The starting design is a 73-residue helical minibinder that lays its fourth helix against a glutathione S-transferase family protein from Chitinibacteraceae. Every structure and outcome described here is computed rather than measured.

Target sequence: MIELIQVPFSHFCAKVRIALNEKGLPHRCLPVPGGWMDSVEYRVVNPLGRVPFLVDGDIRLGESQVINEYLEDRYPQPSLMPSDAAGRARVRWLCSLHDNYCAPQIFRIFFGLVKGQAPDAFADDWQAVLQALDLLEAQTDDAWLAGPAFSLADCTWVLSWMHAQGLSAMLNQPLDAETRYPRLLAWAARAESRPAVASVMTEAKAALAAM

Starting design: SELYRQLHALLKDTKDEKGSITVEDARKVTVDFLKKNKPGIDNFDDAIDNPEAYKFLIAALMFVLFAAPEAQQ

This is the structural model for those sequences.
């Protein structure tokens, strides 16, 4: 049985859960031992104290992108990666764009706001989010982010797109997505229509009630 | 989890007629809730410094994040 230590509203956790769902892999989503990521109980399991964390038999693995590539290797069907080198590179590049140039800024903005920092403290972080979305929009010329087939790139970006909408409102910085991101809007609607994606988004939105 | 359900209900009642809630209002509602339900919490700074109370602040702002008007349209 695959087990995933995760937080339902986390964009890094969502990318793994979507991949598990798309592959039809039976799994259990577990809360963080000790209640939160900095607990002593969780540090015994994962010394880095980050989510997601996968357990699959003897495999214990952190880092959402590493986990998803492990799932591709271990459970190759249905595939969430193209077969050719250029296509695989494109998927990996879009996943890396998210993980390194968008998601960290989303995280900083959100938790800064939790701690009471003023919205205007995050102008540079928000600009970085917009730059990543601008690049993603410019690259999107097919049904899915990396090409004609749903891939790990789509798994990766869905929840962060949703978070960007929420942060736009929280920062009072209009995203103007209908004008600025028409391709991503169309993509998001397609992605949300997939059961594997819809269930993860619903659970994220309901997380407060389930805590 | 009963306290989380109670907070969720208060946050839902705090939404304006457009279904929106500000960070400021969510924070205020949450601190007031914690004062009534958690000994030693008298203000926002107490909530930030208390690991159990801090989780409620995270939860409240997750509620605001997902209540964005575009996300509801």
């Amino acid at each position: 049985m695959i087990e995933l230590i995760q937080v339902p509203f986390s964009h890094f956790c969502a990318k793994v859960r979507i991949a598990l769902n798309e592959k039809g892999l039976p799994h259990r989503c577990l809360p963080v031992p000790g209640g939160w990521m900095d607990s002593v109980e969780y540090r015994v399991v994962n010394p880095l104290g980050r989510v997601p964390f996968l357990v699959d038999g003897d495999i214990r693995l952190g880092e959402s992108q590493v986990i998803n590539e492990y799932l591709e290797d271990r459970y190759p069907q249905p595939s969430l990666m193209p077969s050719d080198a250029a296509g695989r590179a494109r998927v990996r590049w879009l996943c890396s764009l998210h993980d390194n140039y968008c998601a960290p800024q989303i995280f900083r903005i959100f938790f800064g706001l939790v701690k009471g920092q003023a919205p205007d403290a995050f102008a540079d972080d928000w600009q970085a989010v917009l730059q990543a979305l601008d690049l993603l929009e410019a690259q999107t010329d097919d049904a899915w982010l990396a090409g004609p087939a749903f891939s790990l790139a789509d798994c990766t970006w869905v929840l962060s797109w949703m978070h960007a909408q929420g942060l736009s409102a929280m920062l009072n910085q209009p995203l103007d997505a209908e004008t600025r991101y028409p391709r991503l809007l169309a993509w998001a609607a397609r992605a949300e229509s997939r059961p594997a994606v819809a269930s993860v988004m619903t659970e994220a939105k309901a997380a407060l009630a389930a805590m | 989890s009963e306290l989380y359900r109670q907070l969720h209900a208060l946050l839902k009642d705090t939404k304006d007629e457009k279904g929106s809630i500000t960070v400021e209002d969510a924070r205020k509602v949450t601190v007031d809730f914690l004062k009534k339900n958690k000994p030693g919490i008298d203000n926002f700074d107490d909530a930030i410094d208390n690991p159990e109370a801090y989780k409620f602040l995270i939860a409240a702002l997750m509620f605001v994040l997902f209540a964005a008007p575009e996300a509801q349209q």

On that helix, the binder's Leu61, Met62, Leu65 and Phe66 cover a largely nonpolar target surface that includes Phe9, Phe110, Met162 and Met170. The other three helices add contacts around it.

## Positions 62 and 65

What happens with leucine in place of Met62 and valine in place of Leu65?

The modelled interaction gets much weaker, and the starting design stays. Leu62 keeps methionine's contacts with the target's Phe9 and Phe110, while Val65 gains Phe110 but loses Gly166 and Leu167. Valine's shorter reach may be the trouble, though neither substitution is tested alone.

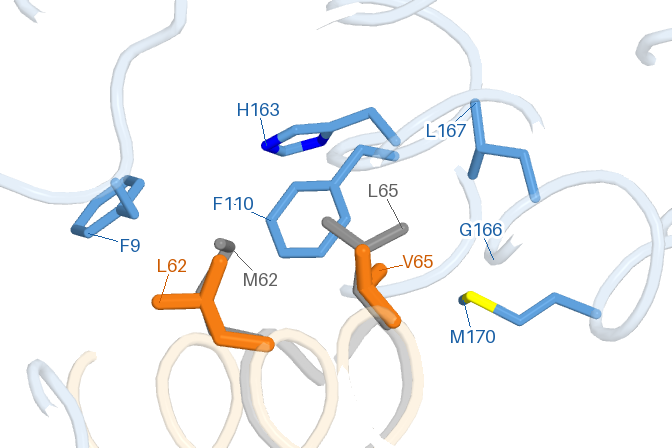
Leucine in place of Met62 and valine in place of Leu65, with old side chains gray, new ones orange and target residues, including Phe110 and Leu167, blue. The close-ups each come from a single predicted structure, whose polar contacts are dashed; some don't hold up in repeat predictions, and the text doesn't count them.

## Positions 23 and 66

How does the binder fare with aspartate in place of Val23 and valine in place of Phe66?

It is predicted to bind far worse, and both are dropped. Val23, in helix 2, originally touches the target's Met170, while Phe66 lies against Phe9, Met162 and their neighbours. The mutant cannot be placed reliably, so a penalty for putting charge beside methionine is only a guess.

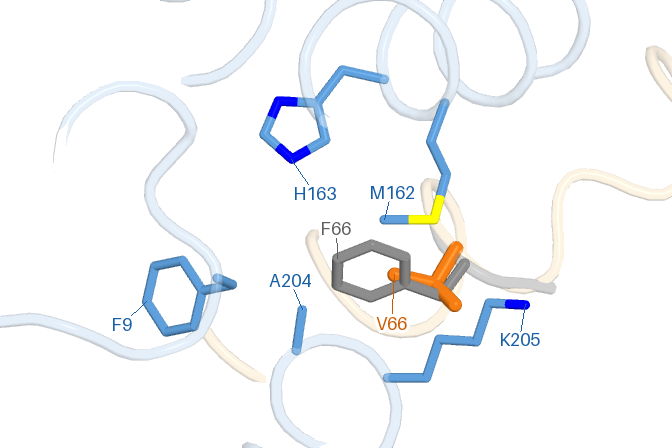
Valine in place of Phe66, overlaid on the earlier pose near the target's Phe9, Met162 and Lys205.

## Positions 27 and 62

What about lysine in place of Arg27 with tyrosine in place of Met62?

This pair is predicted to be very harmful and is discarded. Beforehand, Arg27 hydrogen-bonds to the backbone of the target's Leu113, and Met62 meets Phe9 and Phe110. No dependable pose emerges afterwards; lysine may miss the bond, or the rigid tyrosine may crowd those rings.

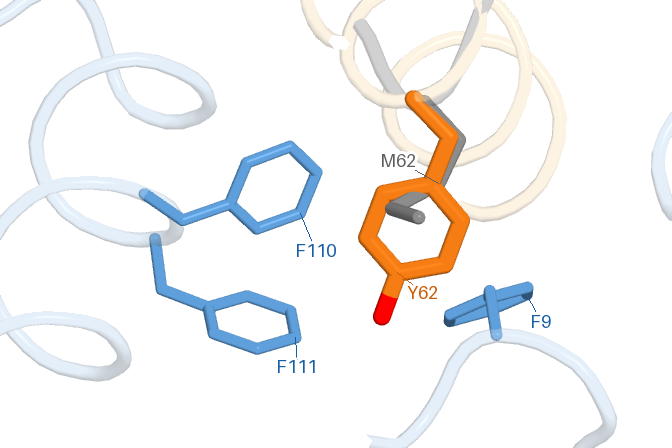
Tyrosine in place of Met62, overlaid on the earlier pose beside the target's Phe9, Phe110 and Phe111.

## Position 48

Does valine in place of Ile48, in helix 3, make a difference?

The modelled interaction gets stronger, making this the best design so far. Both side chains touch the target's Lys115, so the local contact does not explain the gain. Elsewhere, the binder's Lys55 gains a hydrogen bond to the target's Gly35 backbone, and the target's Phe9 trades contact with binder Phe66 for Ile58, suggesting a small shift in seating.

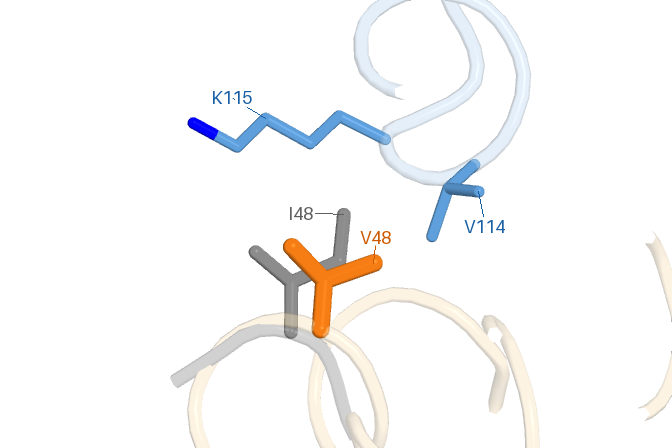
Valine in place of Ile48, beside the target's Val114 and Lys115.

## Position 4

With Val48 retained, what does histidine in place of Tyr4 do?

The mutant is predicted to bind much worse, so tyrosine stays. From helix 1, Tyr4 rests against the target's Leu208 and Met211. A smaller, more polar ring may suit these nonpolar partners poorly, but the mutant's placement is too uncertain to tell.

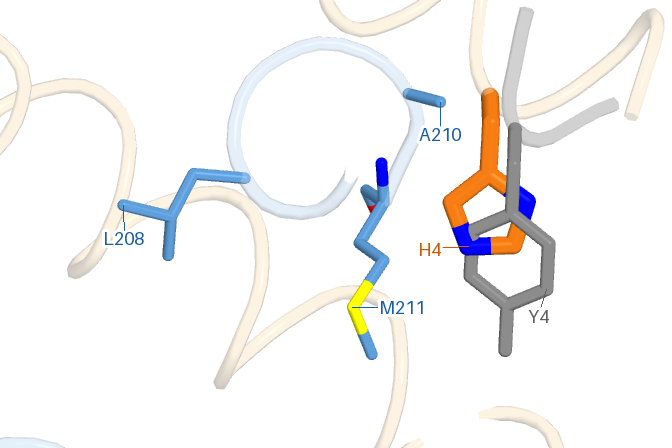
Histidine in place of Tyr4, near the target's Leu208, Ala210 and Met211.

## Position 59

How is serine in place of Ala59 received?

The modelled interaction gets far weaker, and the mutant is set aside. Ala59, in helix 4, contacts the target's Leu208 and Met211. With serine in this design there is no trustworthy pose, leaving the cause open.

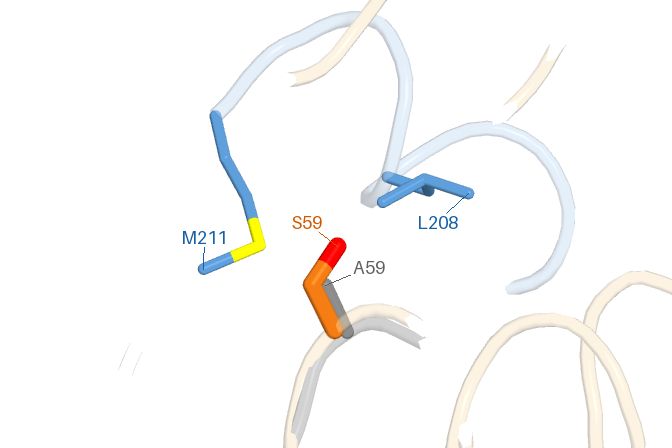
Serine in place of Ala59, overlaid on the earlier pose by the target's Leu208 and Met211.

## Position 69

What follows from alanine in place of Pro69?

It is predicted to be very helpful and joins Val48 in the best design so far. Proline has no consistent target contact, whereas Ala69 meets the target's Gln165, whose backbone now also hydrogen-bonds to the binder's Gln72. Proline lacks the amide hydrogen that helices rely on, so replacing it probably lets the end of helix 4 settle against the target.

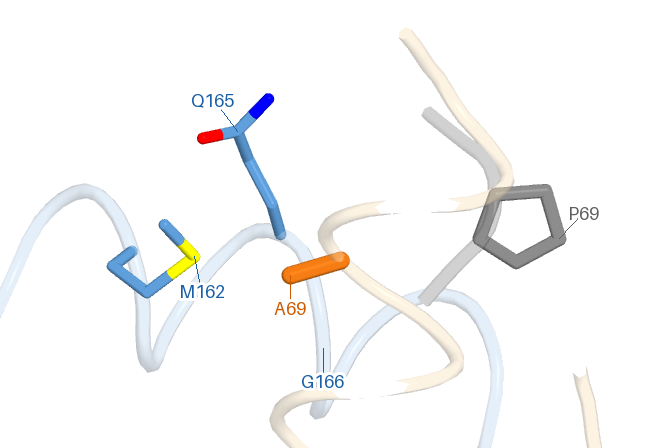
Alanine in place of Pro69, with the old binder overlaid on the new pose near the target's Met162, Gln165 and Gly166.

## Position 70

What is the effect of phenylalanine in place of Glu70?

Predicted binding is far worse, so glutamate remains. Glu70 forms a salt bridge with the target's Lys205; phenylalanine still touches that lysine but cannot pair with its charge, a likely reason for the drop. The binder's Arg27 also loses its bond to the target's Leu113.

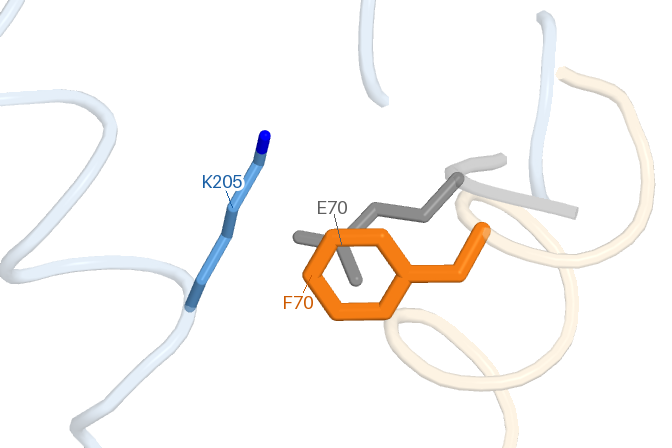
Phenylalanine in place of Glu70, beside the target's Lys205.

## Position 4 again

How does phenylalanine in place of Tyr4 compare?

It is predicted to be harmless but brings no gain and is not kept. The ring holds on to the target's Met211 while losing Leu208. Taken with the histidine mutant, this suggests that a hydrophobic ring matters more than the hydroxyl.

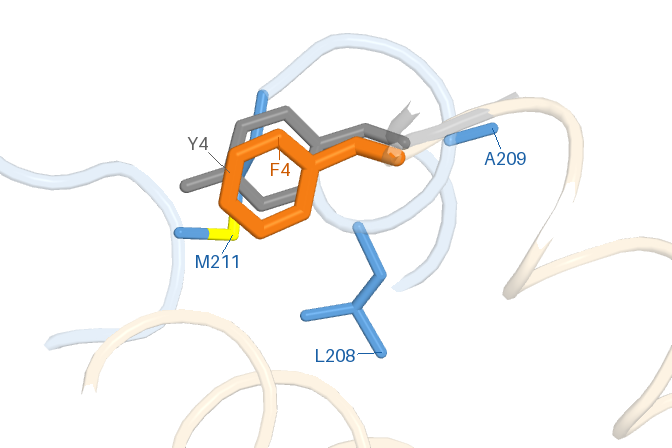
Phenylalanine in place of Tyr4, near the target's Leu208, Ala209 and Met211.

## Positions 59 and 68

What comes of tryptophan in place of both Ala59 and Ala68?

The modelled interaction weakens sharply, and neither is retained. The alanines touch the target's Met211 and Gly166, respectively, yet neither tryptophan finds a lasting contact, and the binder's Ala69 parts from the target's Gln165. Bulk at either site may keep helix 4 from lying close.

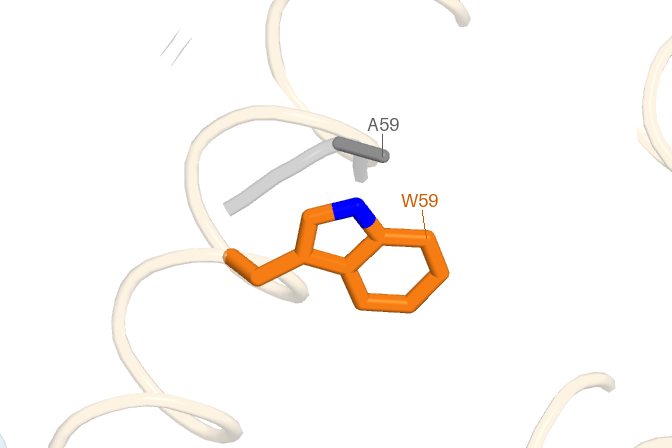
Tryptophan in place of Ala59, with the old binder overlaid on the new pose and no target residue near enough to draw.

## Position 66

Does threonine in place of Phe66 change the prediction?

Predicted binding is about the same, and phenylalanine stays. Threonine keeps the target's Met162 and Lys205 but gives up Phe9 and Ala204, so an aromatic ring appears dispensable here.

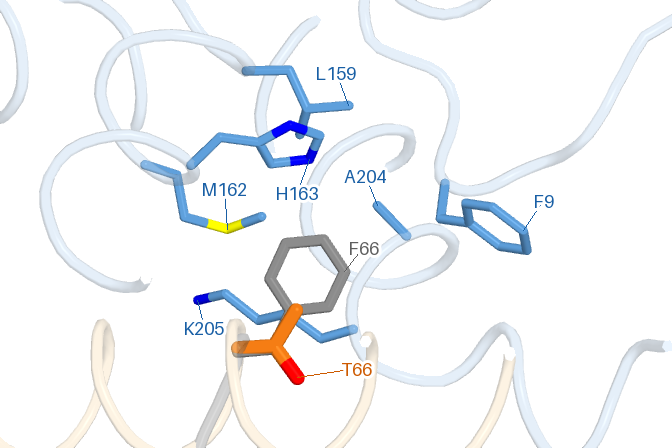
Threonine in place of Phe66, among the target's Phe9, Met162, Ala204 and Lys205.

## Position 5

And glutamine in place of Arg5?

The modelled interaction is essentially unchanged, and the substitution is not adopted. Either residue only grazes the target's Ala209, which suggests that the charge contributes little.

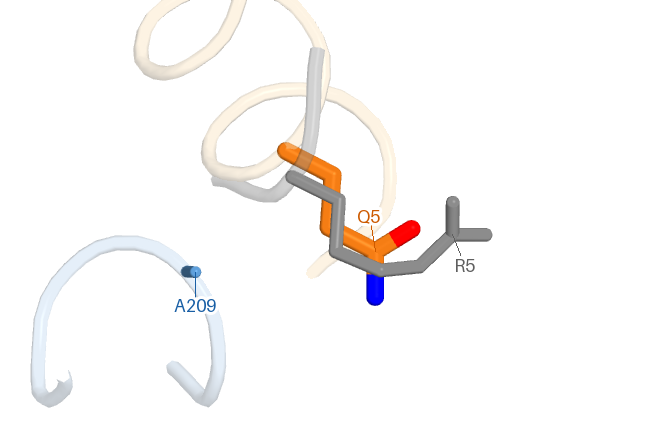
Glutamine in place of Arg5, near the target's Ala209.

## Position 57

Where does phenylalanine in place of Leu57 lead?

It is predicted to be very harmful, so leucine is kept. Leu57 merely brushes the target's Val114, and phenylalanine makes no stable target contact. The binder's Tyr54 and Ala69 lose the target's Lys115 and Gln165, respectively, hinting that the larger ring disturbs how helix 4 sits.

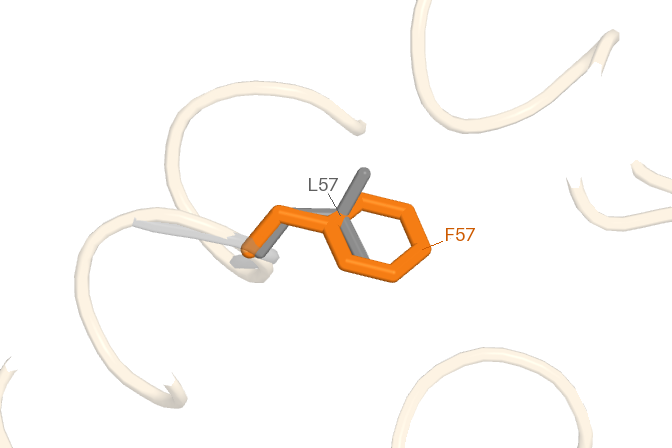
Phenylalanine in place of Leu57, with the old binder overlaid on the new pose and no target residue within drawing range.

## Positions 59 and 66

What if serine in place of Ala59 comes with tryptophan in place of Phe66?

This mutant is predicted to bind better and becomes the best design so far. Ser59 exchanges alanine's contact with the target's Met211 for a hydrogen bond to the Leu208 backbone. Trp66 leaves the target's Phe9 but reaches Leu159 and Met201, nonpolar partners suited to its broad ring. The binder's Arg27 also gains a bond to the target's Gln117 backbone.

Serine's earlier poor showing came alongside Phe66 and Pro69, so its effect seems to depend on context. Tryptophan is not tested alone, and the credit belongs to the pair.

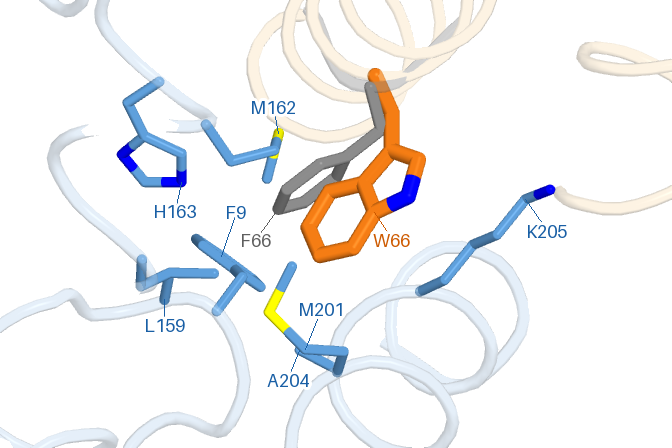
Tryptophan in place of Phe66, among the target's Leu159, Met162, Met201 and Lys205.

## Position 69 again

How does tryptophan in place of Ala69 turn out?

The modelled interaction gets weaker, and alanine stays. Tryptophan keeps the target's Met162 and Gln165 and adds Lys205, but the binder's Tyr4 and His8 lose the target's Ala209, and binder Val23 loses Leu113. The added bulk may tilt the binder away from those distant contacts.

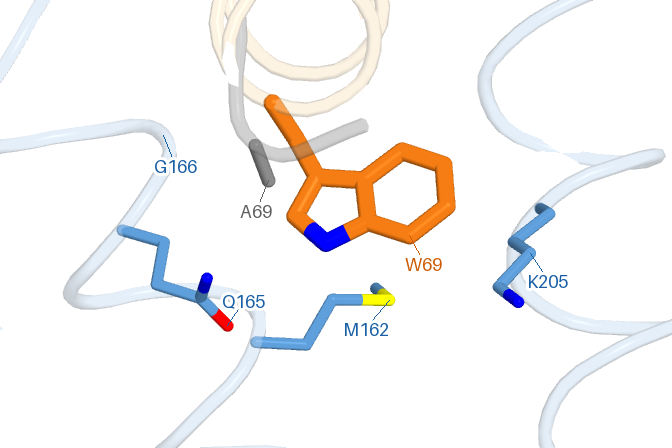
Tryptophan in place of Ala69, near the target's Met162, Gln165 and Lys205.

## The resulting design

The best design overall carries Val48, Ser59, Trp66 and Ala69. It is predicted to bind far better than the start, with a confidently modelled interface.

Final design: SELYRQLHALLKDTKDEKGSITVEDARKVTVDFLKKNKPGIDNFDDAVDNPEAYKFLISALMFVLWAAAEAQQ

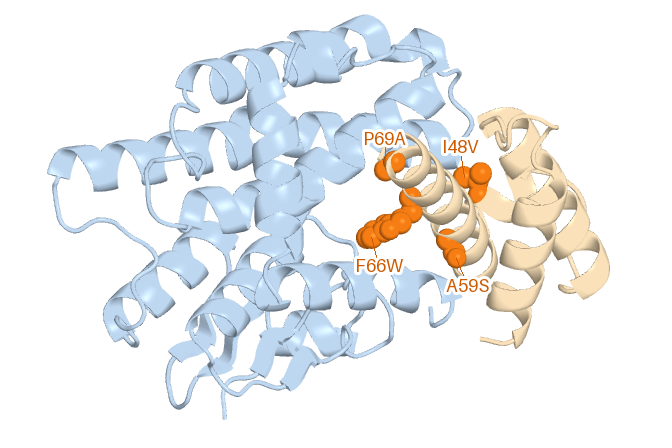
The whole final complex, with the target pale blue, the binder pale orange and side chains that differ from the start as orange spheres.

## What the target wants

The predictions favor a binder whose fourth helix carries the interface, with nonpolar Ile58, Leu61, Met62 and Leu65 gathered around the target's Phe110. Along that helix they favor small alanine at 69, glutamate at 70 opposite the target's Lys205, and tryptophan at 66 together with serine at 59, although position 66 also tolerates threonine. The preferred support from the other helices is tyrosine or phenylalanine at 4 and valine at 48, with Val23 supplying nonpolar contact and Arg27 bonding to the target's backbone.

They disfavor proline or tryptophan at 69, histidine at 4, phenylalanine at 57 or 70, and serine at 59 alongside the original Phe66 and Pro69. With less certainty, because the substitutions came in pairs, they also argue against charge at 23, replacing Arg27 or Met62, shortening Leu65, and adding bulk at 59 and 68.